Student: Which surface of the ribonuclease VapC from Promicromonosporaceae does this nanobody cover?
The target sequence is: MTTDVASYIDSSIALRMILDDPGSKAVRAWWTAARNAGEEIYASKLLQVEMARVLQREKLSLALSMPVLSALWLIDMDDDVIRAASTISTGKHLRSLDAIHLGTATLLAPDGITVVTHDIRMREVADGLGLTVIDPAE
The starting nanobody is: QVQLVETGGGLVQPGGSLKLSCAASGSLEDFFRVGWYRQAPGKQRELVATMFRSGLTRSEDSVKGRFTISRDNAKNTVYLQMNSLKPEDTAVYYCNARERGGTRDSYWGQGTQVTVSS

Modelled complex:
Amino acid sequence: MTTDVASYIDSSIALRMILDDPGSKAVRAWWTAARNAGEEIYASKLLQVEMARVLQREKLSLALSMPVLSALWLIDMDDDVIRAASTISTGKHLRSLDAIHLGTATLLAPDGITVVTHDIRMREVADGLGLTVIDPAE
Amino acid sequence: QVQLVETGGGLVQPGGSLKLSCAASGSLEDFFRVGWYRQAPGKQRELVATMFRSGLTRSEDSVKGRFTISRDNAKNTVYLQMNSLKPEDTAVYYCNARERGGTRDSYWGQGTQVTVSS
Repeated sequence: MTTDVASYIDSSIALRMILDDPGSKAVRAWWTAARNAGEEIYASKLLQVEMARVLQREKLSLALSMPVLSALWLIDMDDDVIRAASTISTGKHLRSLDAIHLGTATLLAPDGITVVTHDIRMREVADGLGLTVIDPAE
Repeated sequence: QVQLVETGGGLVQPGGSLKLSCAASGSLEDFFRVGWYRQAPGKQRELVATMFRSGLTRSEDSVKGRFTISRDNAKNTVYLQMNSLKPEDTAVYYCNARERGGTRDSYWGQGTQVTVSS
């Protein structure tokens, strides 16, 4: 029996697929291995905005994000996601955008979702919520 | 082996509505996600909308605000309410489900034709 793993990524992972930031090589290796294993990779629809804003700031074509976005299962930001994000209990500072990601991941977690992030604050909050979390660049 | 049966297709005028049903032979709780794809003549099959066991959804941008996916766990049925239909929505609509656990096998229905024409 093959262990079937689904992953949820935030912008720290998605952007490392197209930019040369610290850890990008490790993220791309992780991505390639996950895709080769048939793993489905999930994210919030919010990711489209996050990537667009960074690409515009860096004066890069928005087209660079399309291969990454088209490979993802982008989850809608419905009322359940908003409620989950709004009710996250943590003693750590959590930005609204990060709360959307974790709210989405929390709702998927009963089906075996692993959070994949290179953002230490995201990792710390996810750990505190009992989510499975990895950082492929560590 | 899981069977998925689509119903509810047909001919409708632009601006009209249809509700598609996908009845599963087993419990919807056995699936990670159940949803709808469509394939228009000469085009690749594309995701329309899917619902995860958690209730989360994924919808194609072109149908957002017009199509609503829902489910009835007691009937093991997933629905696609299609409103404000346009000629470009003409396609064969297929139900697809992905199993929880193991290899997460995927199952397809036989499809139901939706034709939007004046």

Tutor: It covers a hydrophobic patch formed by the target's Y42, W73, I75, L107 and L108, bordered by acidic D4, E40, D76 and D111. Numbering runs sequentially along each chain, without an antibody scheme. Every structure and outcome here is computed rather than measured.

Student: If we swap in F32M and F52Q, does the binder hold on any differently?

Tutor: Yes, it is predicted to lose hold badly. In the starting design, F32 in CDR1 lies against target Y42 and D111, and F52 in CDR2 against Y42, I75 and L108. The mutant has no reliable pose. Flexible methionine and polar glutamine probably replace those rings poorly, though either could be responsible.

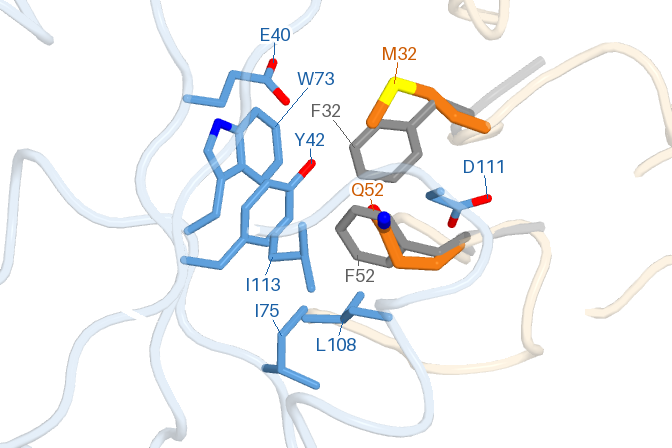
F32M and F52Q near target Y42, I75 and L108, with old side chains gray, new ones orange and target residues blue. These views use one predicted model apiece and draw its polar contacts as dashes; only those that persist from model to model count as bonds in the text.

Student: Does R33M with R104I gain or lose affinity?

Tutor: It loses much of its predicted affinity. Binder R33 forms a salt bridge with target E40 and rests on W73, while R104 in CDR3 pairs with D4. Neither replacement can pair with an acid, which may be why no convincing complex emerges.

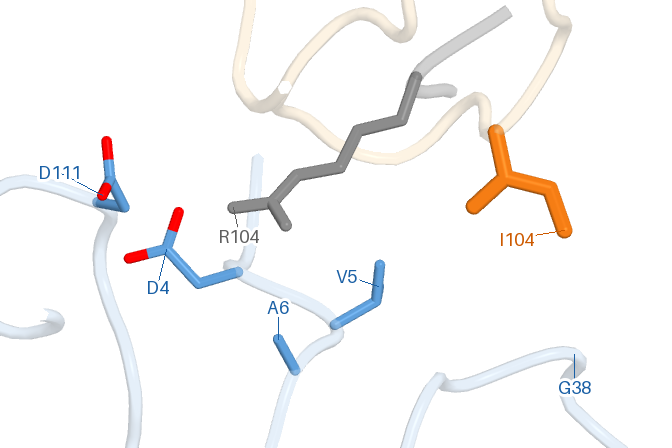
R104I near target D4, V5 and G38.

Student: Good or bad for binding: R100L with G101R?

Tutor: Good, by prediction. In CDR3, R100 gives up its salt bridge to target D111, and leucine only grazes V5 and G112. But position 101, previously without steady contact, now pairs with D4 and hydrogen-bonds to D111's backbone, while binder R104 trades D4 for V5. The charge may be better placed here. This mutant becomes the current lead.

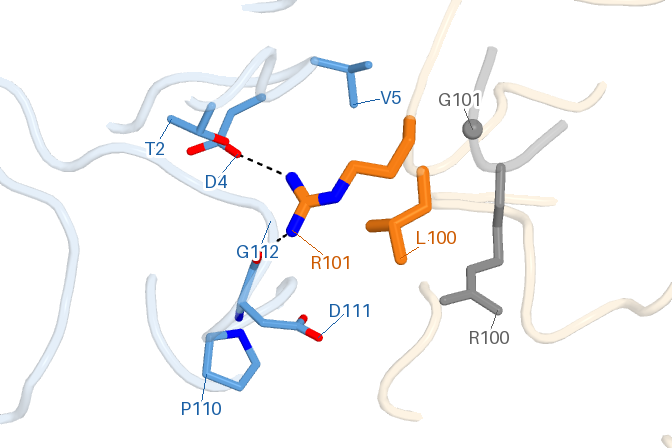
R100L and G101R near target D4, V5, D111 and G112.

Student: Does R53K with R98Y outperform the current lead?

Tutor: No, it is predicted to underperform severely, with no dependable pose. The lead's R53 in CDR2 pairs with target D111. Its R98 in CDR3 pairs with E40 and hydrogen-bonds to the backbones of V5 and G38. Lysine keeps the charge, so a poorly fitting tyrosine is a plausible but unisolated cause.

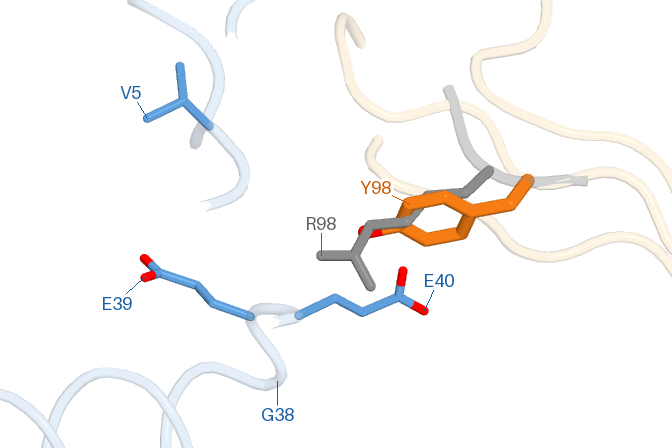
R98Y near target V5, G38 and E40.

Student: How would you classify R53S with R98L: affinity-enhancing, affinity-reducing or neutral?

Tutor: Affinity-enhancing, as modelled. The salt bridges to target D111 and E40 both go. Instead, binder S53 hydrogen-bonds to L108's backbone, L98 nestles against V5, and L100 settles onto G112. Close fit may outweigh exposed charge pairs here. Both substitutions join the current lead.

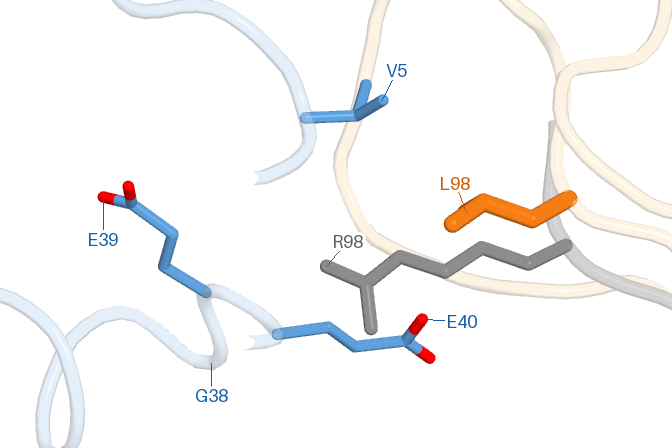
R98L near target V5 and E40.

Student: If G102P were the only difference, would binding stay the same?

Tutor: No, it is expected to decrease. Binder G102 only brushes target V5, and proline makes no steady contact. Binder F32 and L98 also lose V5, despite new contacts elsewhere. Proline's restricted backbone may reshape CDR3.

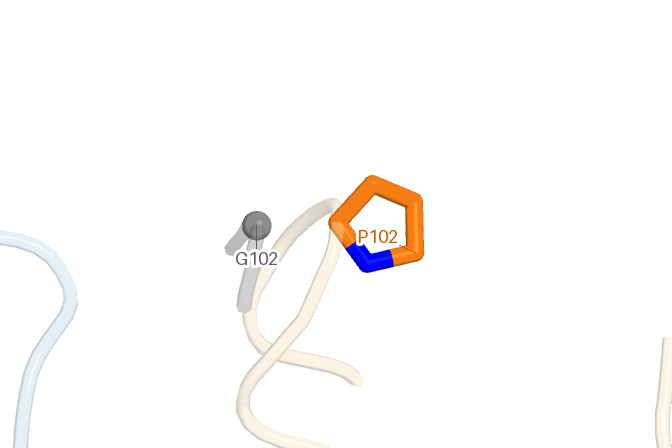
G102P, with no target residue close enough to be drawn.

Student: Does swapping in L56K change the binder's hold?

Tutor: Yes, the predicted hold weakens sharply, leaving no reliable pose. L56 in CDR2 lightly touches target I75, D78, L107 and L108. Despite the nearby acid, these surroundings are mostly hydrophobic and probably accommodate a charge poorly.

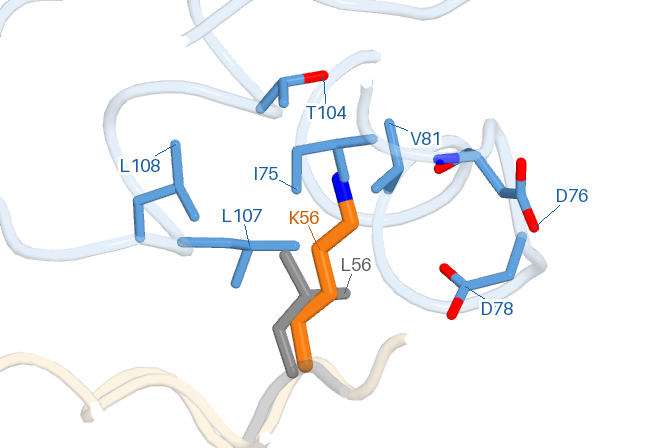
L56K laid onto the earlier pose, near target I75, D78, L107 and L108.

Student: Is affinity gained or lost with F32Y and R33Y?

Tutor: Lost, and heavily, in the prediction. Binder F32 now sits among target V5, A6, Y42, L108, A109 and I113, while R33 engages E40 and W73. The mutant finds no convincing placement. It adds a hydroxyl in a nonpolar pocket and removes a salt bridge, and either might hurt.

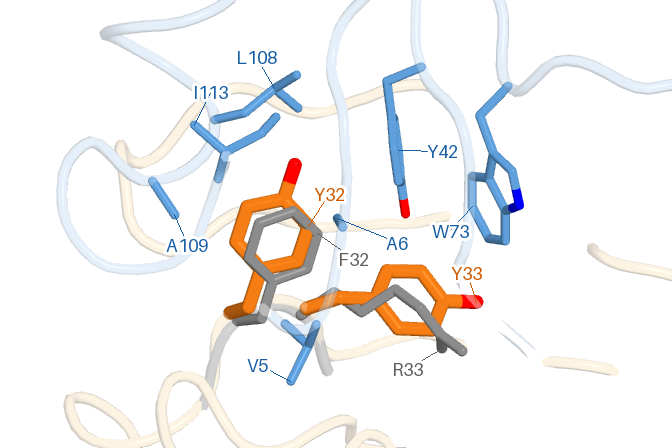
F32Y and R33Y laid onto the earlier pose, near target Y42, W73 and L108.

Student: Is S53L with L100T good or bad for binding?

Tutor: Bad, as computed. Leucine at 53 cannot make serine's hydrogen bond to the backbone of target L108 and just skims that residue. At 100, packing against G112 fades to light contact with V5 and G112. Both losses may contribute.

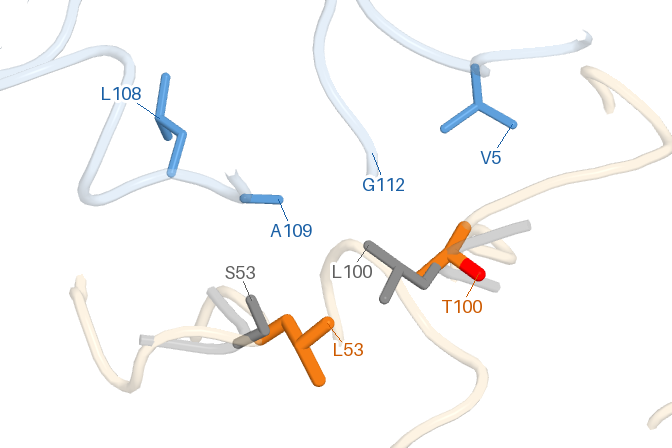
S53L and L100T near target V5, L108 and G112.

Student: Does F32Y with T103S beat the current lead?

Tutor: No, it is predicted to fall far short, without a trustworthy pose. Binder T103 scarcely reaches target V5, whereas F32 is well enclosed. That makes tyrosine the likelier cause, though this pair cannot establish it.

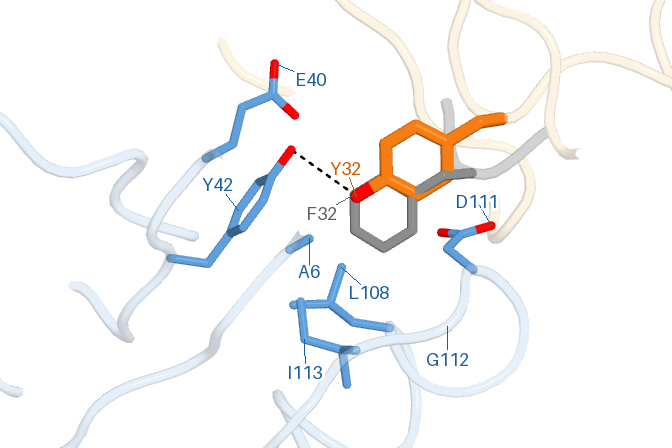
F32Y near target A6, Y42 and L108.

Student: Is R58K enhancing, reducing or neutral for affinity?

Tutor: Strongly enhancing, by prediction. In CDR2, R58 rests on target W73. Lysine keeps that contact, adds I75 and hydrogen-bonds to the backbone of L74. The charge is unchanged, so its slimmer tip probably fits better against this strand. The current lead now includes K58.

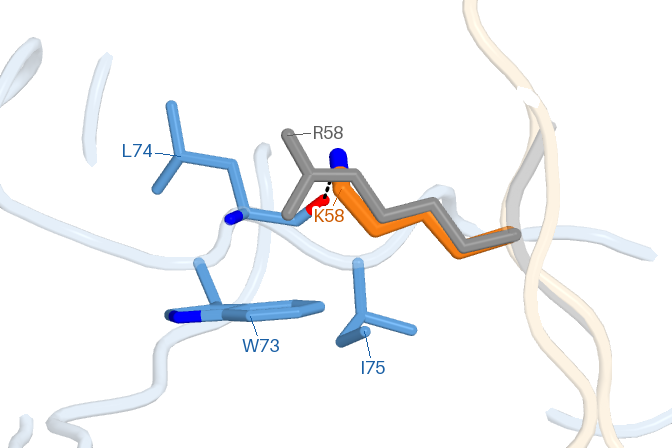
R58K beside target W73, L74 and I75.

Student: Would binding remain the same with F32N alone?

Tutor: No, computed binding drops steeply and the pose shifts. Phenylalanine's packing with target V5, A6, Y42, L108 and A109 gives way to hydrogen bonds with D111 and P110's backbone. Binder S53 and L98 lose their contacts too. Polar bonds apparently cannot compensate for vacating the pocket.

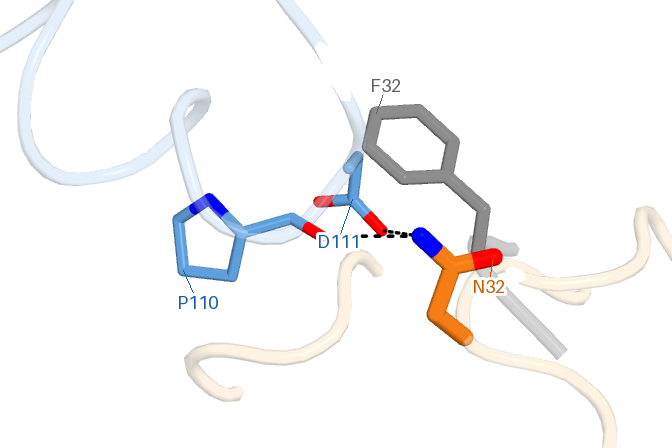
F32N near target P110 and D111, with the old binder laid onto the new pose.

Student: With F52V and S53V swapped in, is the hold any different?

Tutor: Yes, it is predicted to be far weaker, and no pose is dependable. Valine probably cannot span target Y42, I75 and L108 as binder F52 does, and it lacks the hydroxyl with which S53 reaches L108's backbone.

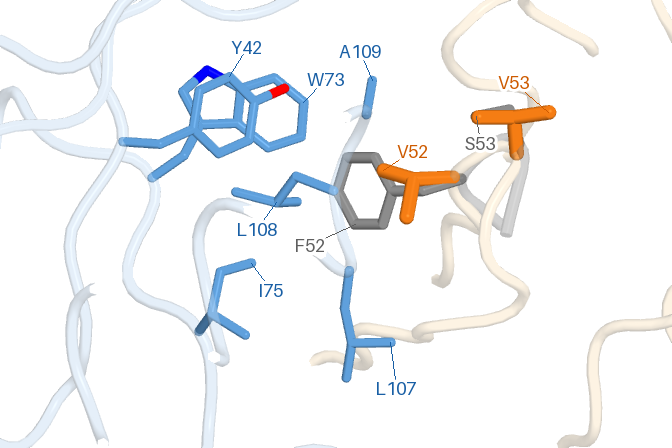
F52V and S53V laid onto the earlier pose, near target Y42, I75 and L108.

Student: Does affinity rise or fall with R33E and S53I?

Tutor: Predicted affinity falls a long way, with no credible complex. Binder R33's salt bridge to target E40 would become a repulsion, and isoleucine cannot make S53's bond to L108. Their separate costs are unknown.

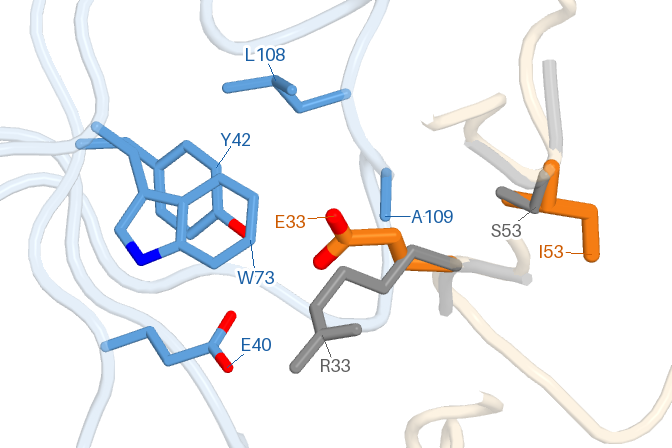
R33E and S53I laid onto the earlier pose, near target E40, W73 and L108.

Student: Good or bad: F52W with L98Y?

Tutor: Very bad for modelled binding. Tryptophan keeps F52's partners, adds target W73 and hydrogen-bonds to Y42. However, tyrosine at 98 keeps only E40 and loses V5, binder F32 loses V5 and A109, and S53 switches from L108 to D111. The larger rings may displace their neighbours.

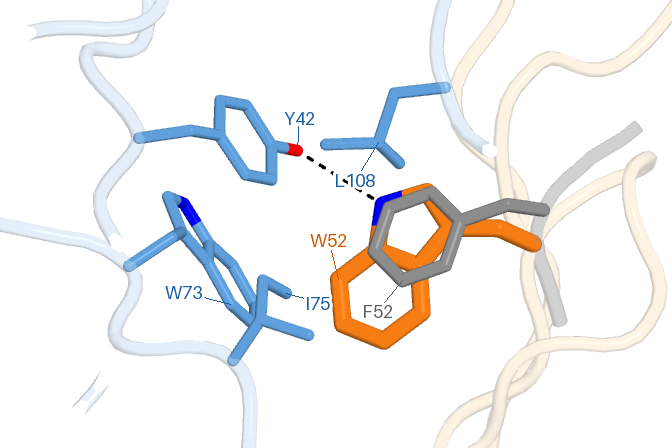
F52W among target Y42, W73, I75 and L108.

Student: Does L98F alone outperform the current lead?

Tutor: No, it underperforms by a wide predicted margin. Leucine fits against target V5 and E40, whereas phenylalanine merely grazes E40. Again binder F32 loses V5 and A109, and S53 loses L108. A ring at 98 seems to disturb the surrounding fit, which may also explain both L98Y's and R98Y's mutants.

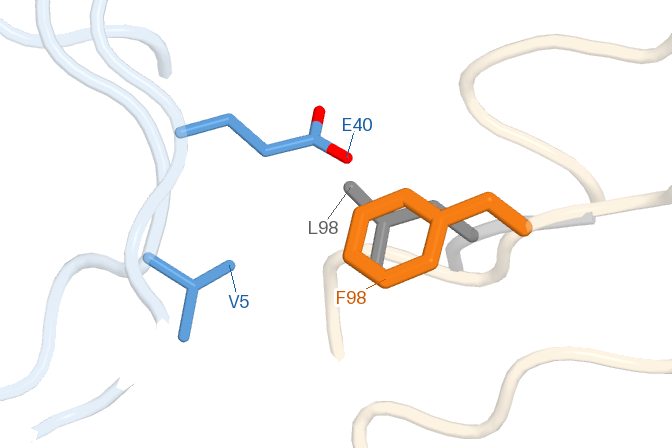
L98F near target V5 and E40.

Student: How would you classify R101S?

Tutor: Neutral, as predicted. In the current lead, R101 hydrogen-bonds to the backbone of target D111. Serine only brushes T3 and V5, and binder L98 loses E40, so these contacts appear dispensable. The lead keeps arginine.

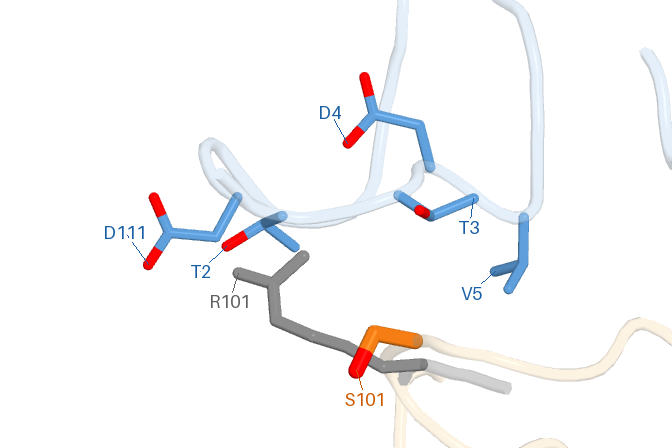
R101S near target T3, V5 and D111.

Student: If F32Y were the only difference, would binding stay the same?

Tutor: No, it is expected to decrease greatly. Tyrosine retains target A6, Y42 and L108 and hydrogen-bonds to L108's backbone, but loses V5 and A109. Binder S53 loses its own bond to L108. One added hydroxyl is enough, probably by unseating the ring, and could account for the earlier F32Y pairs.

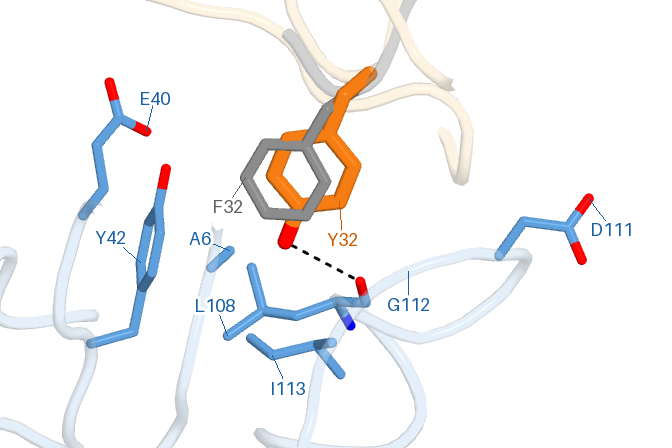
F32Y near target A6, Y42 and L108.

Student: Which design is best overall?

Tutor: The one carrying R53S, R58K, R98L, R100L and G101R. It has a confidently modelled interface and is predicted to bind far better than the start.
Its sequence is: QVQLVETGGGLVQPGGSLKLSCAASGSLEDFFRVGWYRQAPGKQRELVATMFSSGLTKSEDSVKGRFTISRDNAKNTVYLQMNSLKPEDTAVYYCNALELRGTRDSYWGQGTQVTVSS

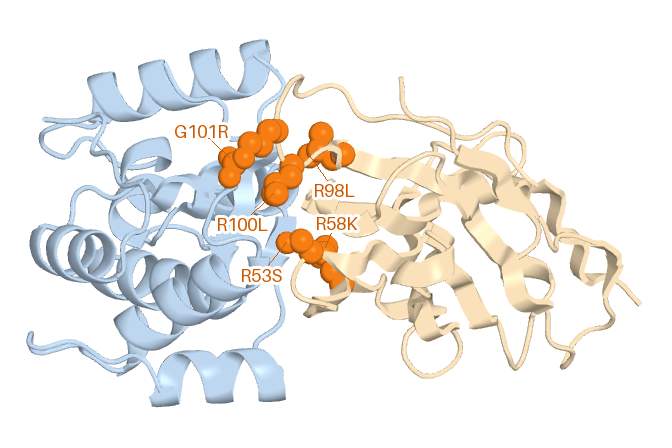
The final complex, with the target pale blue, the binder pale orange and side chains that differ from the start as orange spheres.

Student: So what does this target want from a binder?

Tutor: The predictions favor a closely fitted hydrophobic centre: binder F32 in the pocket around target Y42 and L108, L56 against L107 and L108, and L98 against V5 and E40. Lysine at 58 suits the W73 to I75 strand.

They also favor keeping F52 across target Y42, I75 and L108, R33 beside E40, and small, polar S53 at L108's backbone, although these were only changed in pairs. Position 101 tolerates serine, and an acidic rim does not make every salt bridge necessary.

The substitutions to avoid are tyrosine or asparagine at 32, lysine at 56, aromatic rings at 98 and proline at 102.